# Shaping a nanobody against a bacterial dehydratase

The target was a 3-hydroxyacyl-[acyl-carrier-protein] dehydratase from Actinomycetes, or possibly one domain of it. The modelled binding site consisted mostly of loops, with some helix and strand residues, and was rich in aromatic side chains and prolines.

Target sequence: MNDLSVRAVRAAVNVLVDTDPTAETPGSRTSLHITADEPCFEGHYPGFPILPGVCVIESVHRSALATHPERATVEHRLAAIETARFLQPVYPDDVITVDMSWQRRDGAWRCRAVVGNPRGESARVRLRYEPAESTP

The binder was a nanobody of 119 residues, starting from this sequence: QVKLEESGGGLVQAGRSLRLSCAASEHLDDFELMGWFRQAPGKERESVAVIAVNFDITSYADSVKGRFTISRDNAKKTLYLQMNSLKPEDTAVYYCAAKDLLTLNDWSWGQGTQVTVSS

Computed backbone of the complex, before any changes:
Amino acid sequence: MNDLSVRAVRAAVNVLVDTDPTAETPGSRTSLHITADEPCFEGHYPGFPILPGVCVIESVHRSALATHPERATVEHRLAAIETARFLQPVYPDDVITVDMSWQRRDGAWRCRAVVGNPRGESARVRLRYEPAESTP
Amino acid sequence: QVKLEESGGGLVQAGRSLRLSCAASEHLDDFELMGWFRQAPGKERESVAVIAVNFDITSYADSVKGRFTISRDNAKKTLYLQMNSLKPEDTAVYYCAAKDLLTLNDWSWGQGTQVTVSS
């Protein structure tokens, strides 16, 4: 399992509300403390530290994998970033929350995520996950 | 690939103004950051003014605060640098640069435009 150590965002994912996979509309919530020493701040925004949009998406992706409704039964891969909208910046030392709702459709899981901080909504991201199966 | 083309440079007397333009090949909202950088002979390239496009948040080098203004016109796909109260120390090649929204470190650069400020 080589997930968290190879990505641009090192912040630990704290699961606040884990997914109940038996619910009709499963939901989950995480938080991440985005410290000023994240690698993505260095050299990217000289004198202007704002978390890059790709790092916000990475934070959602890691949260989604940590709370994926079927994570205990089969490994899943990110098949698509369906939408991403950035509404407010995320700054060094922000604690962000990721509120996720899950929908199973056509053999895939879709995750609608709202990223927040104390000042408001930072982003909205929709991700699609599919089983990571070997195929001939 | 993204293309950026600067214009508006030239020779100008100290105390006067100049406006640089940067025409982009793509809609400006496709970028996370855009900015102006400059490099004087024998010196390292330095940031002059940067805008976080999604948020309209700007940052300026201390040496140009109050004199230079970064702005944009989305309809024309153009980034501007208004340079007022120019000083001989502002003499440099000025570069437009843009960073893609979905990359960490993939900057695109223009060819540069010379600004020379005579005393």

Nothing was measured experimentally, so all structures and binding effects are computational predictions. Each variant was built on the best design so far, called the reference, and compared with it. All mutations were in the nanobody, whose binding loops are CDR1, CDR2 and CDR3, and numbering is sequential along each chain.

## 1. Phe55→Leu and Trp107→Ser

Phe55→Leu in CDR2 and Trp107→Ser in CDR3 were together predicted to be highly damaging. Phe55 had rested against the target's Ile50 and the stretch from Phe86 to Pro89, while Trp107 had no consistent partner. The variant could not be placed reliably on the target. Losing the phenylalanine ring was a plausible cause, although the tryptophan may also have mattered.

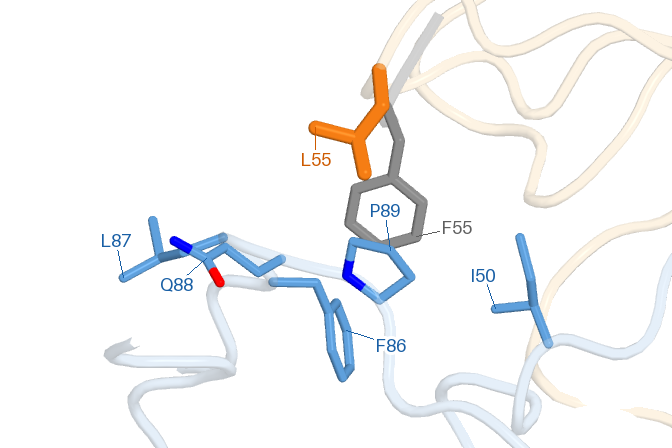
Phe55→Leu overlaid on the earlier pose, with the old side chain gray, the new one orange, and target residues Ile50 and Phe86 to Pro89 blue. These views use one predicted model apiece and draw its polar contacts as dashes; the text goes by what most predictions agree on, which may be fewer bonds.

## 2. Ala52→Leu

Ala52→Leu in CDR2 was computed to be favorable, and this variant became the reference. Alanine had touched only the target's Phe48, whereas leucine also reached Tyr45 and Ile50, probably filling hydrophobic space available in this background. Elsewhere, binder Ile57 met target Pro89 and binder Asn105 gained a hydrogen bond to target His44, while binder Phe55 lost contact with Ile50.

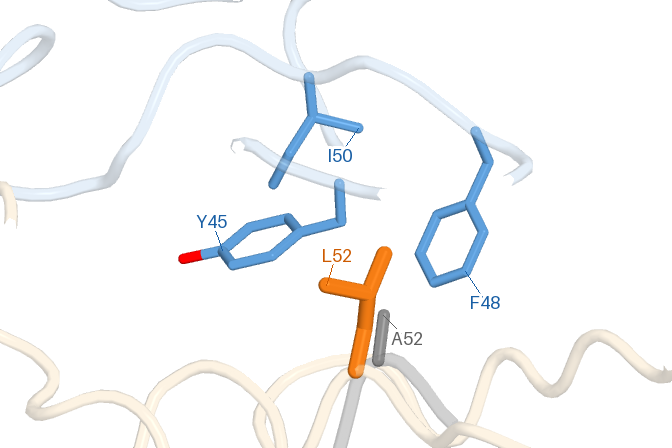
Ala52→Leu beside target residues Tyr45, Phe48 and Ile50.

## 3. Leu33→Ile, Leu52→Ala and Asn54→Asp

Combining Leu33→Ile in CDR1 with Leu52→Ala and Asn54→Asp in CDR2 gave a variant far inferior by the score. Both leucines had leaned on the target's Tyr45 and Phe48, Leu52 also on Ile50, and Asn54 on Phe86. No dependable binding geometry emerged, and the loss could not be assigned to one mutation.

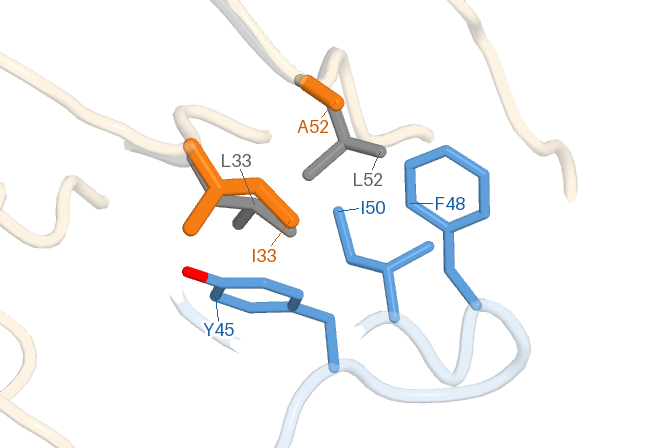
Leu52→Ala and Leu33→Ile with target residues Tyr45, Phe48 and Ile50.

## 4. Ile57→Leu and Thr103→Ser

Ile57→Leu in CDR2 and Thr103→Ser in CDR3 were predicted to be advantageous as a pair, and both were carried forward. Leu57 kept the contact with target Pro89 and added Phe48, perhaps because leucine branches farther from the backbone. Position 103 stayed peripheral: threonine had grazed target Val54, and serine grazed Asp3 as well. The new packing suggested a role for Leu57, but neither mutation was tested alone.

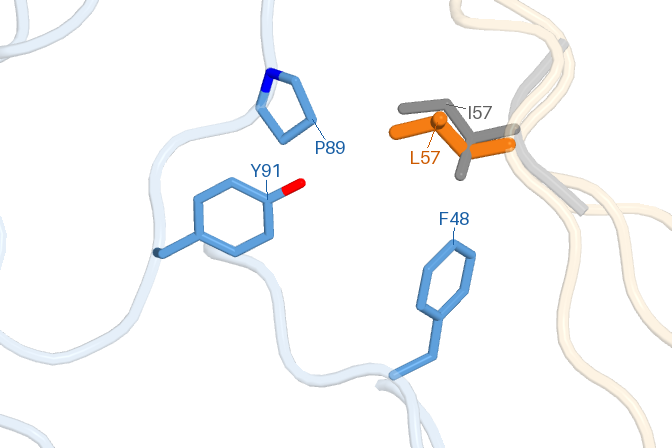
Ile57→Leu near target residues Phe48, Pro89 and Tyr91.

## 5. Leu33→Thr, Leu102→Pro and Asn105→Thr

Leu33→Thr, with Leu102→Pro and Asn105→Thr in CDR3, was computed to be strongly unfavorable. In the reference, Leu33 lay against target Tyr45, Leu102 brushed target Asp3, Val54 and Ile57, and Asn105 hydrogen-bonded to target His44. The variant's placement was uncertain. Reduced hydrophobic contact, a loop constrained by proline or a lost hydrogen bond could each have contributed.

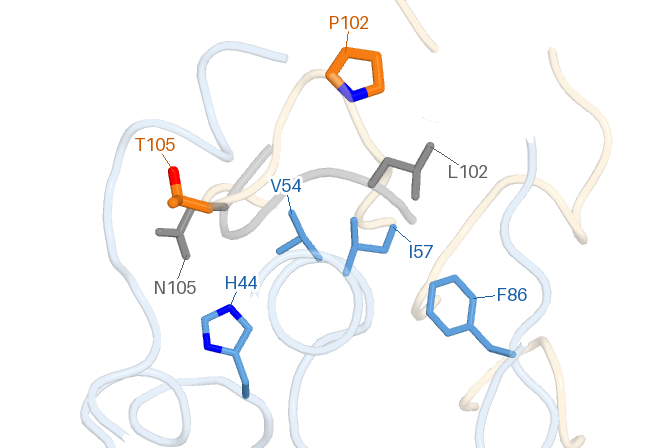
Leu102→Pro and Asn105→Thr overlaid on the earlier pose, with target residues His44, Val54, Ile57 and Phe86.

## 6. Leu52→Asp and Ser103→Phe

The variant carrying Leu52→Asp and Ser103→Phe was far inferior by the score, and it yielded no trustworthy complex. Leu52 had sat among the target's Tyr45, Phe48 and Ile50, where burying a charged carboxylate would probably be costly. A bulky phenylalanine might also have crowded target Asp3 and Val54, which serine had only skimmed.

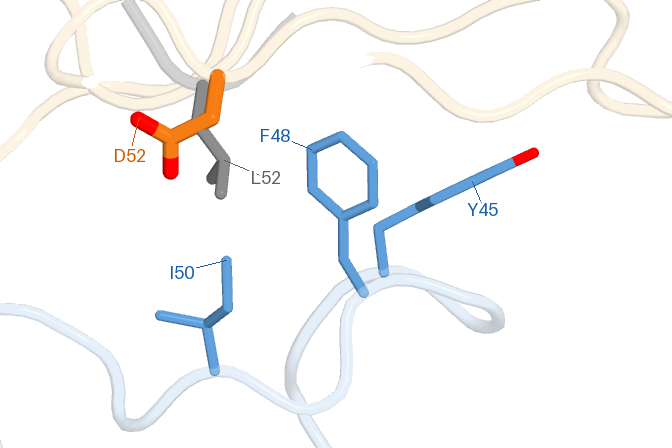
Leu52→Asp among target residues Tyr45, Phe48 and Ile50.

## 7. Leu101→His

Leu101→His in CDR3 was predicted to be very damaging to this reference. Histidine kept leucine's contact with target Phe86 and added a backbone-to-backbone hydrogen bond with target Val54. Binder Lys99 gained a hydrogen bond to target Tyr45, while binder Leu57 lost target Pro89. These contacts did not explain so large a setback.

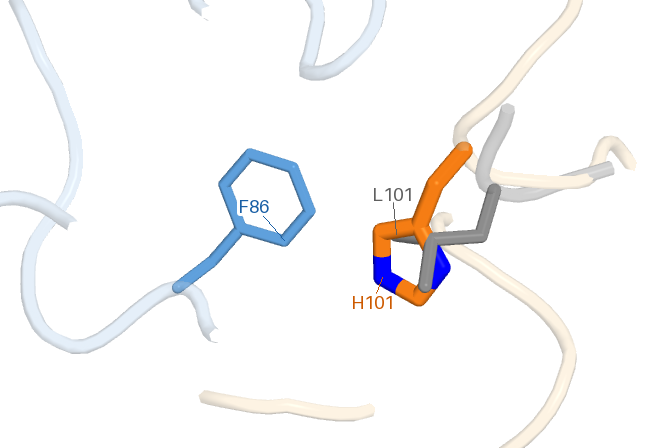
Leu101→His next to target residue Phe86.

## 8. Leu33→Ile and Leu52→Ala

Together, Leu33→Ile and Leu52→Ala were computed to be highly unfavorable. Ile33 retained target Tyr45 and added Phe48, but Ala52 gave up Tyr45 and Ile50, keeping only Phe48. Binder Leu57 also lost target Pro89. New contacts from binder Ser47 to target Pro46 and binder Val50 to target Phe48 apparently did not compensate here.

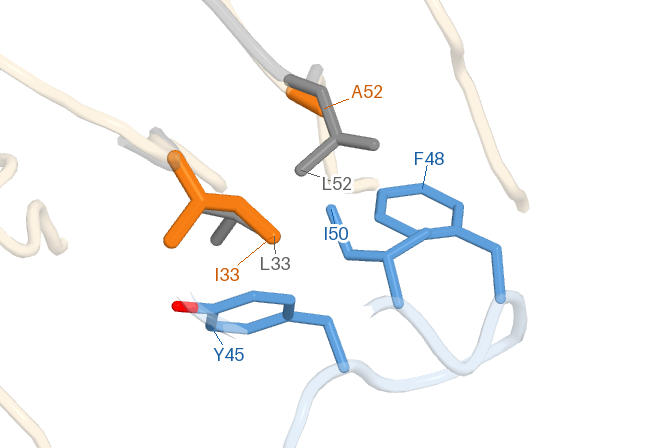
Leu52→Ala and Leu33→Ile facing target residues Tyr45, Phe48 and Ile50.

## 9. Leu33→Ile

On its own, Leu33→Ile was inferior by the score. Either side chain touched target Tyr45, but binder Leu52 now lost that residue, and binder Leu104 lost its packing and backbone hydrogen bond with target His44. Binder Phe37 and Val50 picked up target Pro46 and Phe48, respectively. Isoleucine's branching near the backbone may have fitted poorly with these particular neighbors.

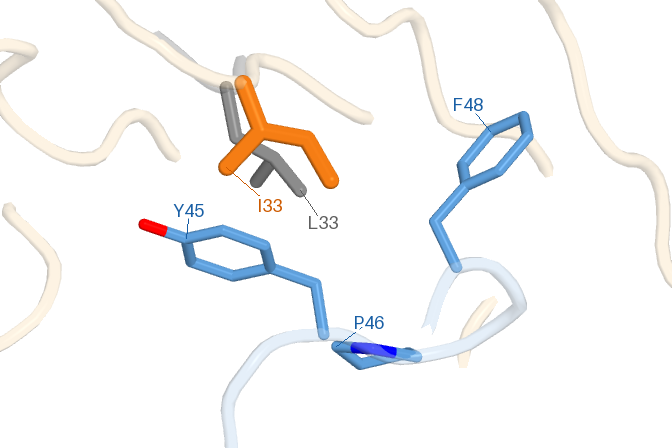
Leu33→Ile with target residues Tyr45, Pro46 and Phe48.

## 10. Leu52→Ala

The single reversion Leu52→Ala was predicted to be severely damaging. Of leucine's three target partners, Tyr45, Phe48 and Ile50, alanine reached only Phe48. Binder Glu32 and Leu104 lost packing against target Tyr45 and His44, respectively, although binder Val50 gained Phe48 and binder Lys99 gained His44. As in variant 2, this background seemed to need the larger side chain.

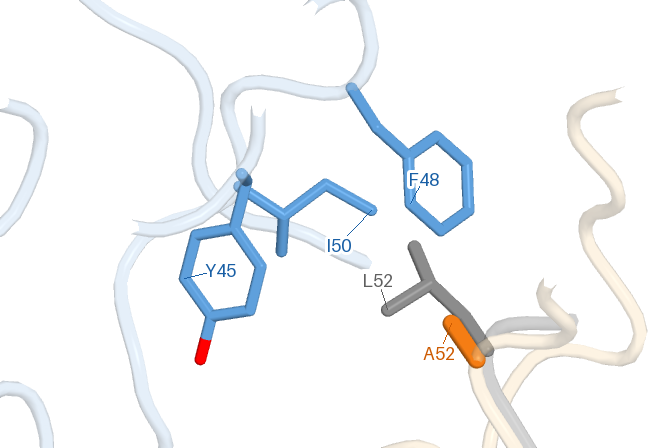
Leu52→Ala beside target residues Tyr45, Phe48 and Ile50.

## 11. Glu32→Gly and Asn54→Ser

Pairing Glu32→Gly in CDR1 with Asn54→Ser was computed to be very unfavorable, and left the binding geometry unresolved. Glu32 had hydrogen-bonded to target Tyr45 and the Gly53 backbone while resting against Tyr45 and Pro52. Asn54 had only grazed target Phe86. Glycine removes the side chain and loosens the backbone, making it the likelier cause, though it was not isolated.

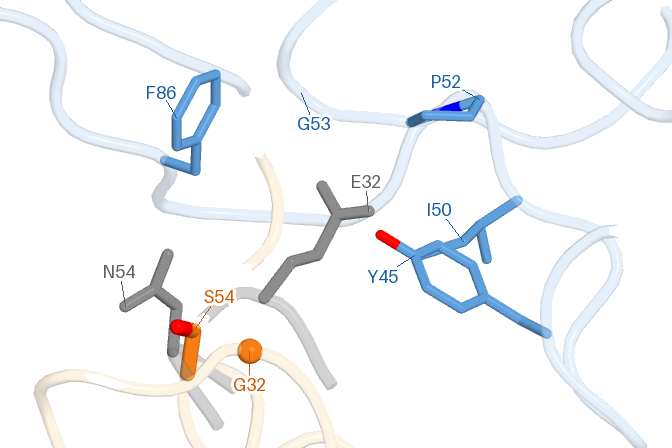
Glu32→Gly and Asn54→Ser with target residues Tyr45, Ile50, Pro52, Gly53 and Phe86.

## 12. Phe55→Arg

By the score, Phe55→Arg was far inferior to the reference. Phenylalanine had covered the target's Phe86, Leu87, Gln88 and Pro89, and with arginine no reliable arrangement was found. A flexible, charged side chain was probably a poor substitute for a flat ring on this largely nonpolar patch.

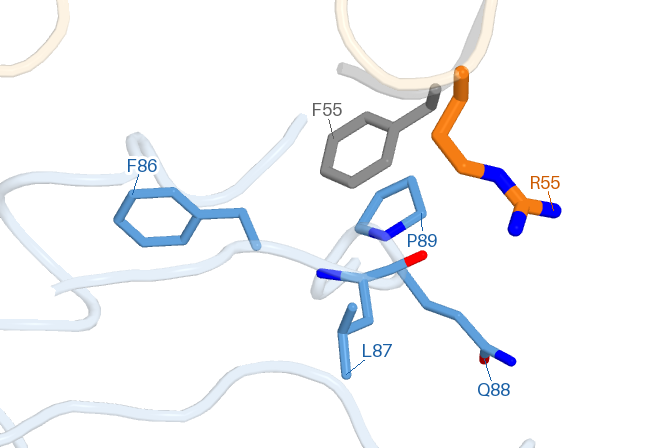
Phe55→Arg overlaid on the earlier pose, with target residues Phe86, Leu87, Gln88 and Pro89.

## 13. Leu57→Asp and Ser59→Ala

Two CDR2 mutations, Leu57→Asp and Ser59→Ala, were jointly predicted to be highly damaging. Leucine had nestled against target Phe48 and Pro89, whereas aspartate only skimmed these and Tyr91. Position 59 still touched Phe48, and binder Val50 joined it. The likely problem was a charge replacing hydrophobic packing, although losing the serine hydroxyl may have contributed.

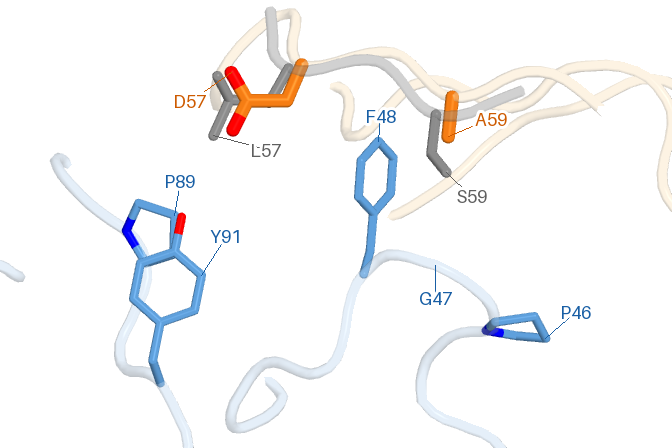
Leu57→Asp and Ser59→Ala near target residues Pro46, Gly47, Phe48, Pro89 and Tyr91.

## 14. Leu33→Ile, Leu52→Ala and Leu101→His

The combination of Leu33→Ile, Leu52→Ala and Leu101→His was computed to be favorable and became the reference. Ile33 touched target Phe48 as well as Tyr45, Ala52 kept only Phe48, and His101 retained target Phe86 while adding the backbone hydrogen bond to Val54. Binder Ser47 and Val50 gained target Pro46 and Phe48, respectively, and binder Leu57 lost Pro89.

Each mutation had been unfavorable alone, as had the pair in variant 8, so the benefit belonged to the combination. One difference was that binder Phe55 regained target Ile50, possibly covering surface that Leu52 had vacated. The contacts explained the reversal only partly.

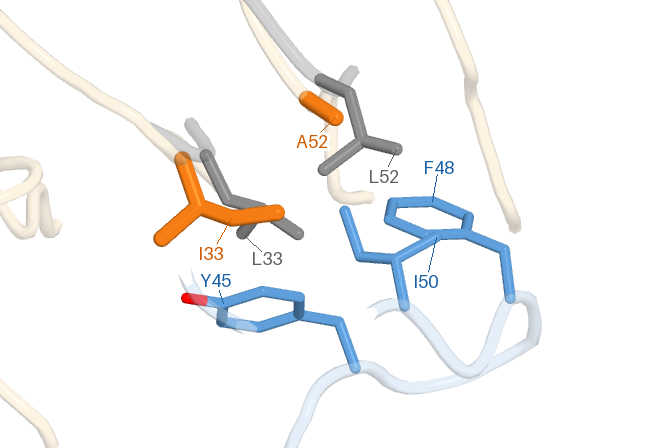
Leu52→Ala and Leu33→Ile alongside target residues Tyr45, Phe48 and Ile50.

## 15. Val53→Ile and Trp107→Tyr

Val53→Ile in CDR2 and Trp107→Tyr in CDR3 were predicted to be tolerated, with essentially no change, so the reference stayed. Neither residue at position 53 had a consistent target partner. Trp107 by now lay against target Tyr45, which the smaller tyrosine only brushed. Binder Leu57 regained target Pro89, perhaps offsetting that loss and the packing lost by binder Glu32 on Tyr45 and binder Ser47 on Pro46.

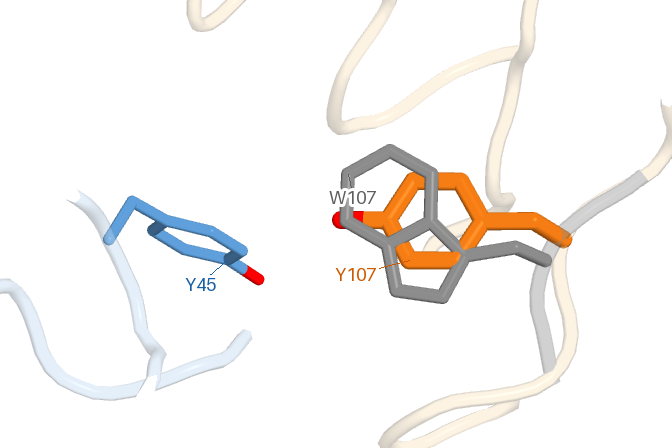
Trp107→Tyr beside target residue Tyr45.

## The resulting design

The best design overall was variant 14: QVKLEESGGGLVQAGRSLRLSCAASEHLDDFEIMGWFRQAPGKERESVAVIAVNFDLTSYADSVKGRFTISRDNAKKTLYLQMNSLKPEDTAVYYCAAKDHLSLNDWSWGQGTQVTVSS

It carried Leu33→Ile, Ile57→Leu, Leu101→His and Thr103→Ser, with position 52 back at its original alanine. It was far superior to the start by the score, and its interface was predicted with confidence.

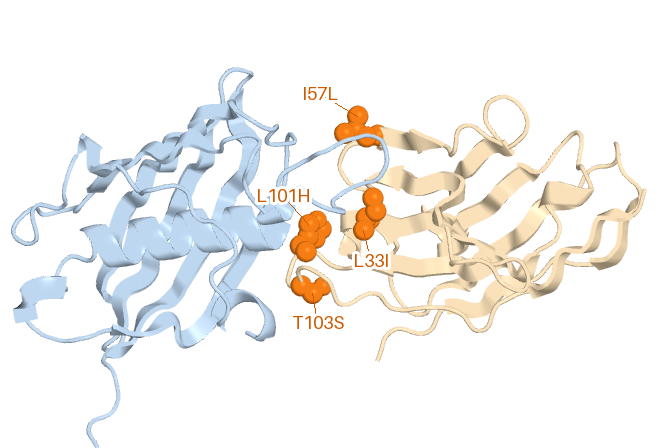
The final complex, with the target pale blue, the binder pale orange and side chains that differ from the start as orange spheres.

## What this target wants from a binder

The predictions favored hydrophobic cover over the target's Tyr45 and Phe48, supplied by binder Ile33, Val50, Ala52, Leu57 and Trp107. They also favored phenylalanine at binder position 55, spanning target Ile50 and Phe86 to Pro89. Binder positions 33, 52 and 101 were best chosen together: leucine was preferred at 52 when the other two were leucines, but Ile33, Ala52 and His101 did better as a set.

Hydrogen bonds completed the modelled interface. Binder Glu32 and Lys99 engaged target Tyr45, and binder Asn105 and the Leu104 backbone engaged target His44. Binder Glu32, Ser59 and His101 reached the target backbone at Gly53, Pro46 and Val54, respectively.

The predictions argued against arginine at binder position 55 and, less directly because other mutations came with them, against aspartate at 52 or 57, leucine at 55, glycine at 32 and proline at 102. Overall, they favored uncharged, closely fitting side chains on the aromatic patches, with the surrounding hydrogen bonds preserved.